The starting design is a nanobody against a bacterial BrnT family toxin.

Target: MYFEWDEKKNKTNIKKHGISFEEACQIFTDPHLLLIPDPCDSEERWNAIGFVETILFVVYTERNDGTLRIISARKANKEEINGYKNNDFRRN

Starting nanobody: QLQLVESGGGLVQAGGSMRLSCAASGSSIRGVMGWHRQAPGKQRELVAAIILQITYYDDSVKGRFTISRDNTKNTVYLQMNSLKVEDTAVYYCARGYSVNFEYDYWGQGTQVTVSS

In silico complex, binder last:
């Protein structure tokens, strides 16, 4: 599994959220990973919720060759953590 | 809106092979995609799922079935080898948020019948 990102955005993300994209990539081997389409109609962006040392919320896109482009990463909020830990993420 | 259309089902002798396809339109298959099956009088069960590059299989099909997808064709596949009479079912393609949670978009299904 290959990753890419804009290094300028990585530095901004570290300053803003305290999380590097190098760290964020580790969630993608989590067997309990959640993948949620971005609410926009395009579905070009996806939200991943997974665990490395804490539960992270990672925005990414997938290239046609399977490379994951990391756009942003932050700690998951309370509702996202609850959904992840309890496996309670229900859909219509 | 995401639409899923399964194809490739039919009649096959036990021990044979078959490949199912699930063509998607209106939305991407890049999320969590799964194949489910339902035999007459039984509950629908997850057979295989794919999340990114990671695959999951029910124990009853492990080593015989292979899930894959082609993002450029927006299509998910189920290669079924060493078919058994108990594999007879309607097979459904679905999209969800994680492997083990409810899937929220479903295809119409394709019948697979395995004869002895």
């Amino acid at each position: 599994m290959y990753f890419e990102w804009d290094e300028k955005k990585n530095k901004t993300n570290i300053k803003k959220h305290g999380i590097s994209f190098e760290e964020a990539c580790q969630i993608f081997t989590d067997p309990h990973l959640l993948l949620i389409p971005d609410p926009c109609d395009s579905e070009e962006r996806w939200n991943a919720i997974g665990f490395v040392e804490t539960i992270l919320f990672v925005v990414y896109t997938e290239r046609n060759d399977g490379t994951l482009r990391i756009i942003s990463a932050r700690k998951a909020n309370k509702e996202e953590i609850n959904g992840y830990k309890n496996n309670d993420f229900r859909r219509n | 809106q995401l639409q899923l259309v399964e194809s490739g089902g039919g009649l096959v002798q036990a021990g044979g092979s078959m490949r199912l396809s699930c063509a998607a339109s209106g939305s991407s298959i890049r999320g969590v995609m799964g194949w489910h099956r339902q035999a007459p009088g039984k509950q629908r069960e997850l057979v295989a799922a794919i999340i990114l590059q990671i695959t999951y299989y029910d124990d009853s099909v492990k080593g015989r079935f292979t899930i894959s997808r082609d993002n450029t064709k927006n299509t998910v596949y189920l290669q079924m080898n060493s078919l058994k009479v108990e594999d007879t079912a309607v097979y459904y393609c679905a999209r969800g948020y994680s492997v083990n949670f409810e899937y929220d978009y479903w295809g119409q299904g394709t019948q697979v019948t395995v004869s002895s």

Numbering runs sequentially along each chain, not by an antibody scheme. In CDR1, binder R30 lies against target W46 and E62. In CDR2, binder L52 sits among hydrophobic side chains, while in CDR3, binder Y97 pairs backbone to backbone with target L35. All structures and binding effects here are predictions, so experiments might show otherwise.

## Candidate 1

Binder N100, in CDR3, has no steady target contact. What follows from N to Y at position 100?

The candidate outperforms the start in silico and becomes the baseline, on which further substitutions are made. Y100 rests against target R91, probably helped by its longer reach, and binder S98 gains a hydrogen bond to target N87.

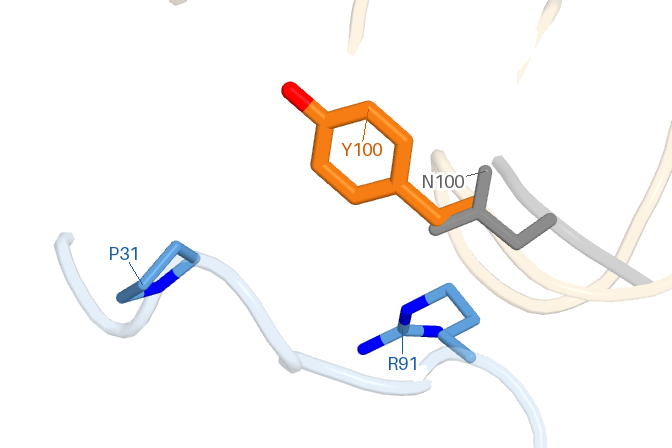
N (gray) to Y (orange) at position 100, with target P31 and R91 in blue. Dashes in these pictures mark polar contacts in a single prediction; the description keeps to bonds found in a majority of the models.

## Candidate 2

Binder S28 hydrogen-bonds to target E44, and binder Y97 to the backbone of target L35. How does S to N at position 28 fare alongside Y to L at position 97?

A weaker binder is expected. L97 keeps the backbone bond, but N28 loses its hydrogen bond and only grazes target W46. That loss may matter, though neither substitution is isolated.

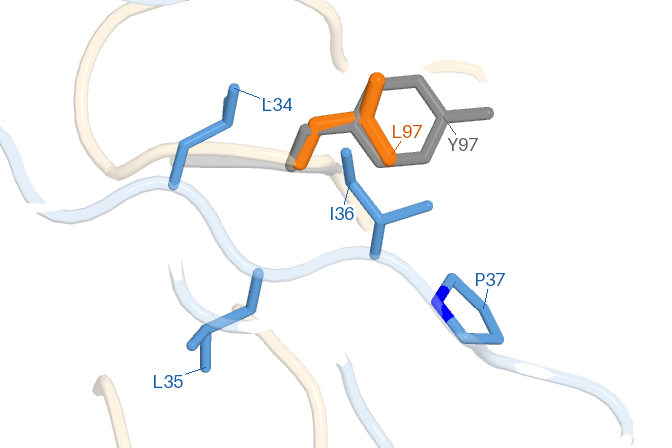
Y to L at position 97, beside target L34 through P37.

## Candidate 3

Binder Q53, in CDR2, touches target M1 and hydrogen-bonds to the backbone of target G66. What does Q to F at position 53 do?

It underperforms the baseline in silico. F53 still meets target M1, but its ring cannot supply the hydrogen bond, a likely cost.

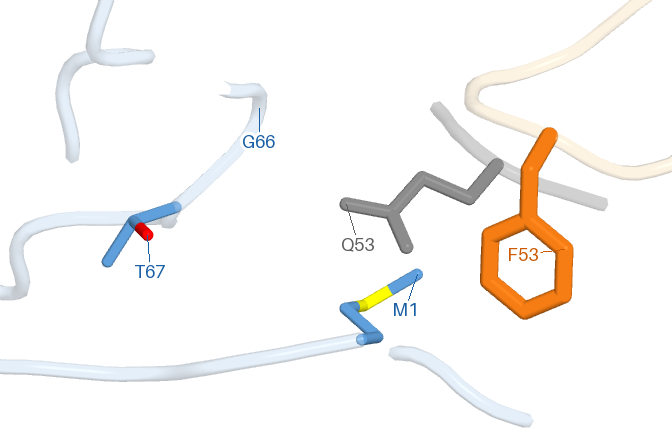
Q to F at position 53, near target M1 and G66.

## Candidate 4

With binder Q53 again contacting target M1 and G66, what about Q to E at position 53?

This candidate is expected to be a weaker binder. E53 touches target M1 and bonds to its backbone instead of G66's. Glutamine's ability to donate a hydrogen bond may be what both replacements lack.

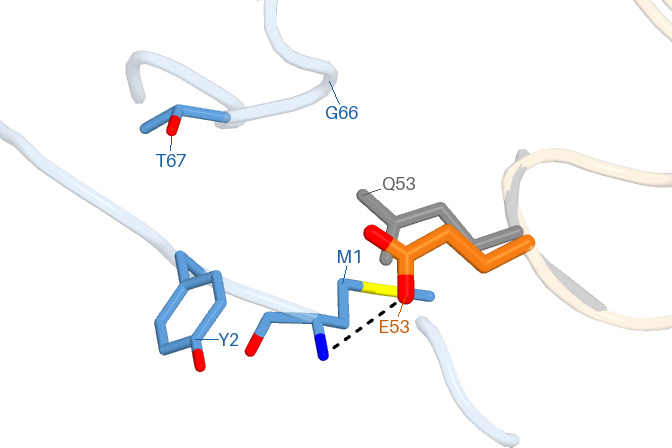
Q to E at position 53, near target M1, Y2 and G66.

## Candidate 5

Binder L52 nestles among target M1, F28, L35, Y60 and L68. How does L to A at position 52 compare?

In silico, it underperforms. A52 reaches only target L68, and new contacts from binder I54, R69 and N71 apparently cannot offset the lost hydrophobic packing.

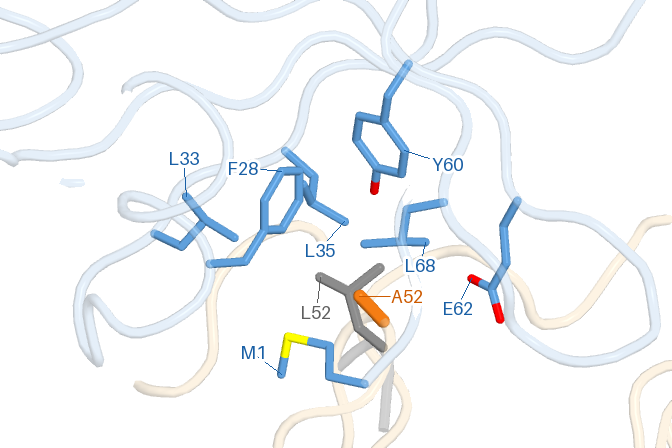
L to A at position 52, amid target F28, L35, Y60 and L68.

## Candidate 6

Binder Y97 pairs with target L35, and binder Y100 leans on target R91. What happens with Y to L at position 97 plus Y to N at position 100?

The pair underperforms in silico. The backbone bond survives, but N100 only brushes target P31, R91 and N92. Undoing the earlier gain plausibly contributes, while the share due to L97 is unknown.

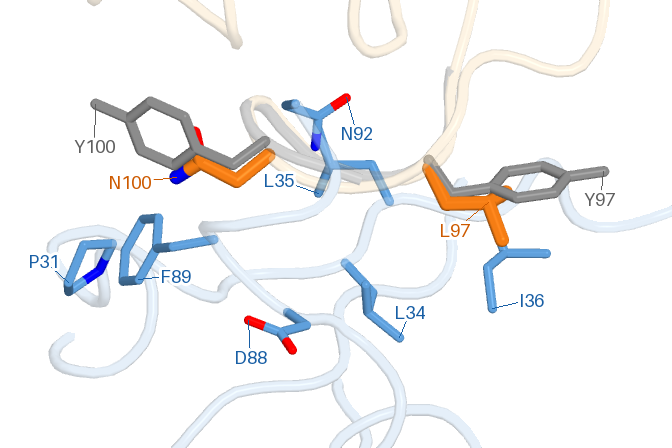
Y to L at position 97 and Y to N at position 100, with target P31, L35 and N92.

## Candidate 7

Binder G96, in CDR3, makes only glancing contact with target L35. What comes of G to K at position 96?

A far weaker binder is expected. No reliable pose emerges, so contacts cannot explain the result, but a long, charged side chain may not fit here.

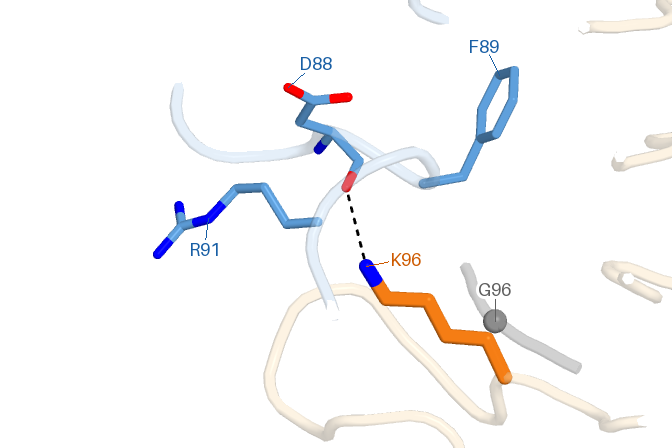
G to K at position 96, with target D88, F89 and R91.

## Candidate 8

Binder R30 forms a salt bridge with target E44, lies against W46 and E62, and hydrogen-bonds to N64. How does R to T at position 30 fare?

It underperforms by a wide margin in silico, and the nanobody cannot be placed with confidence. Threonine, short and uncharged, presumably cannot sustain arginine's network.

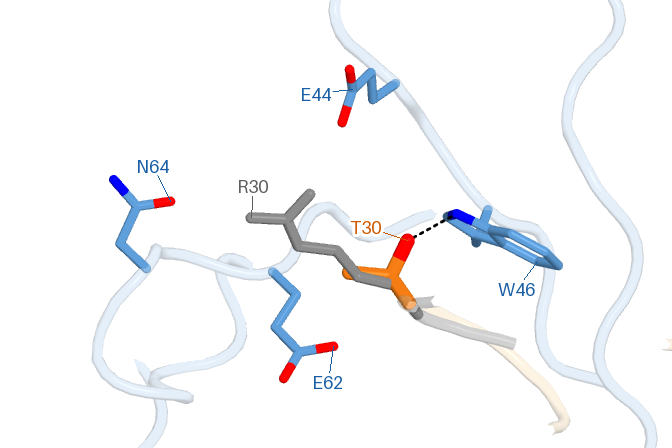
R to T at position 30, with target E44, W46, E62 and N64.

## Candidate 9

Binder S28, in CDR1, hydrogen-bonds to target E44. What is the effect of S to V at position 28?

The candidate is expected to be a much weaker binder. V28 has no steady partner, and binder R30, V32 and N71 also lose contacts. Serine's hydroxyl may help hold the loop in place.

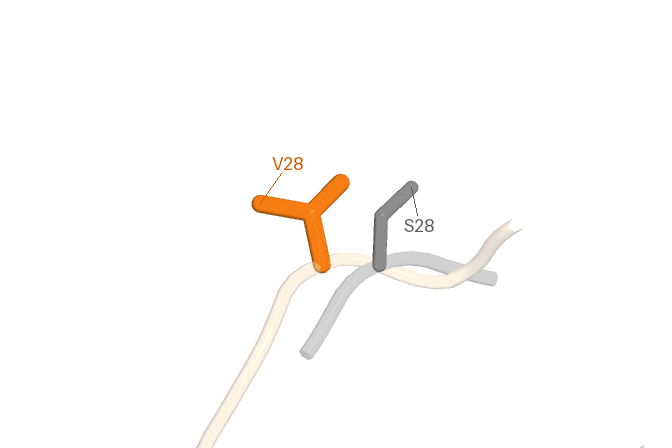
S to V at position 28, with the old binder laid onto the new pose and no target residue close enough to draw.

## Candidate 10

Binder L52 occupies the hydrophobic patch around target F28, while binder F101, in CDR3, touches target N87 and R90. What follows from L to M at position 52 with F to H at position 101?

Together they underperform heavily in silico. M52 trades target M1 for L33, while H101 loses target R90 but adds a hydrogen bond to N87. These modest shifts neither explain the drop nor single out a substitution.

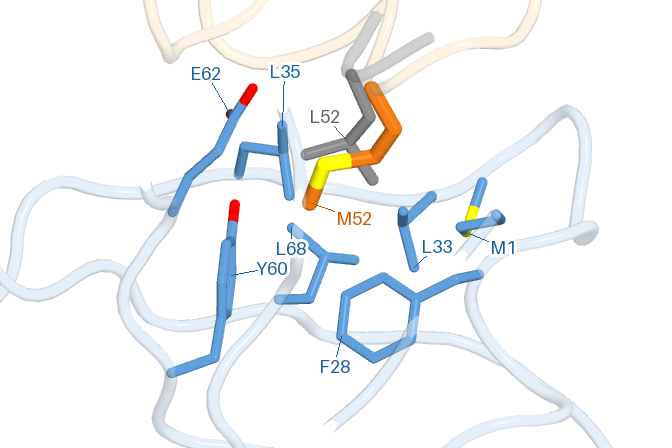
L to M at position 52, amid target M1, F28 and L33.

## Candidate 11

Binder R30 engages target E44, W46, E62 and N64, and binder G31 skims target L35 and W46. What about R to I at position 30 with G to M at position 31?

The expected result is a far weaker binder, with no dependable pose. Lost charge, added bulk or both could be responsible.

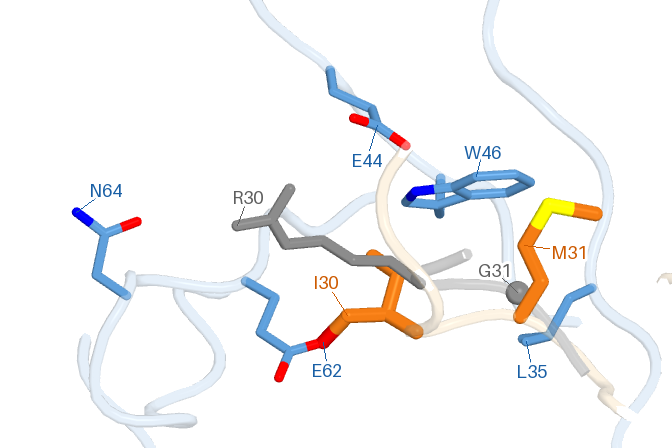
R to I at position 30 and G to M at position 31, near target L35, E44 and W46.

## Candidate 12

Binder F101 rests on target N87 and R90. What does F to G at position 101 do?

It is expected to be a stronger binder and becomes the baseline, retaining Y100. G101 hardly reaches either target residue, so contacts do not explain the gain. Perhaps a bulky hydrophobic ring suits these polar neighbors poorly, or glycine lets the loop relax.

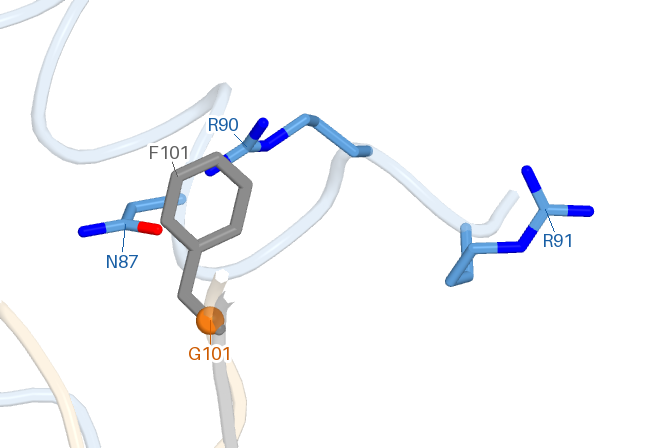
F to G at position 101, near target N87, R90 and R91.

## Candidate 13

Binder L52 still contacts target M1, F28, L35, Y60 and L68. How does L to M at position 52 fare alone?

In silico, it greatly underperforms the new baseline. M52 keeps all those partners except target M1. The long, flexible side chain may fit less well than a branched one, which could also bear on candidate 10.

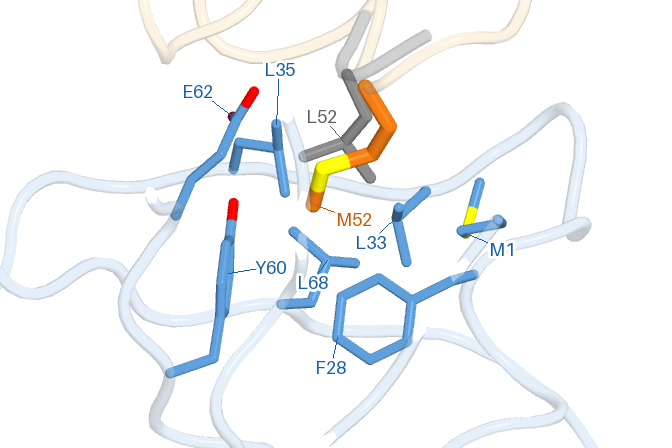
L to M at position 52, amid target M1, F28, Y60 and L68.

## Candidate 14

Binder R30 pairs its charge with target E44, lies on W46 and hydrogen-bonds to N64 and the E62 backbone. What comes of R to V at position 30?

A much weaker binder is expected. V30 retains only target W46, suggesting that hydrophobic contact cannot replace arginine's charge and reach on this acidic surface.

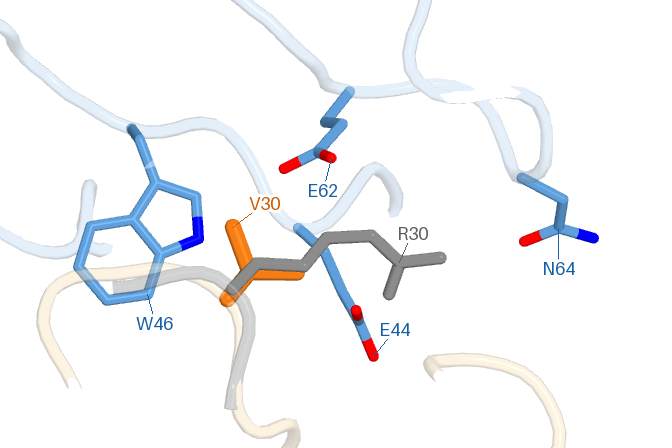
R to V at position 30, with target E44, W46, E62 and N64.

## Candidate 15

Binder G31 lightly brushes target L35 and W46. What happens with G to F at position 31?

The candidate underperforms sharply in silico. F31 settles against target P37 and W46, but binder S28 and R30 both lose target E44, with the arginine's salt bridge moving to target E62. The ring seems to gain contact at its neighbors' expense.

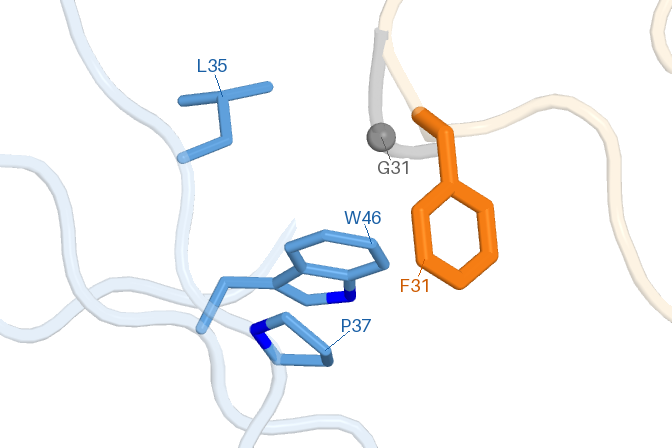
G to F at position 31, beside target L35, P37 and W46.

## Candidate 16

Binder I51 touches target L33 and L35, next to binder L52 in the hydrophobic patch. How does I to A at position 51 fare with L to V at position 52?

The pair outperforms the baseline in silico and is kept. A51 only grazes target L35, while V52 holds target M1, F28, L35 and L68 but not Y60. Binder I54 gains target F28, framework R69 and N71 gain bonds to target E62 and R63 respectively, and binder Q53 loses its bond to target G66.

Smaller side chains may let CDR2 settle differently. Candidate 5 gains the same contacts yet underperforms, so valine's fuller packing may matter, although neither substitution can be credited alone.

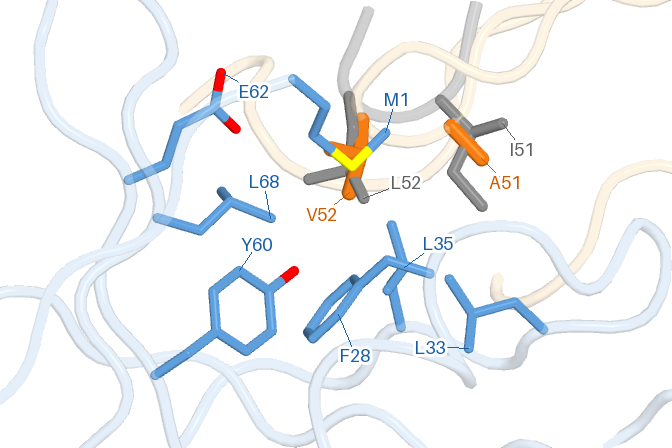
I to A at position 51 and L to V at position 52, amid target F28, L33, L35 and L68.

## What the target wants

Candidate 16 is the best overall, carrying A51, V52, Y100 and G101. It has a confidently predicted interface and is expected to be a far stronger binder than the start.

Final nanobody: QLQLVESGGGLVQAGGSMRLSCAASGSSIRGVMGWHRQAPGKQRELVAAIAVQITYYDDSVKGRFTISRDNTKNTVYLQMNSLKVEDTAVYYCARGYSVYGEYDYWGQGTQVTVSS

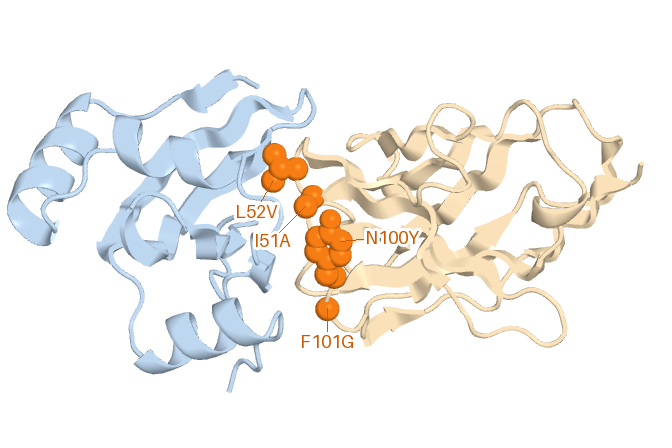
The final complex, with the target pale blue, the binder pale orange and side chains that differ from the start as orange spheres.

The predictions favor a polar anchor in CDR1: serine at position 28 bonding to target E44, and arginine at 30 spanning target E44, W46, E62 and N64. Framework R69 and N71 add bonds to target E62. For the hydrophobic patch around target F28 and L35, they favor a branched side chain at binder position 52, best as valine paired with alanine at 51, and glutamine at 53. In CDR3, they favor keeping Y97's backbone pairing with target L35, with glycine at 100's neighbor 101 and tyrosine at 100, which ends up against target H32.

They disfavor short, uncharged replacements for binder R30, valine at 28, large side chains in place of glycine at 31 or 96, methionine or alanine at 52, and phenylalanine or glutamate at 53.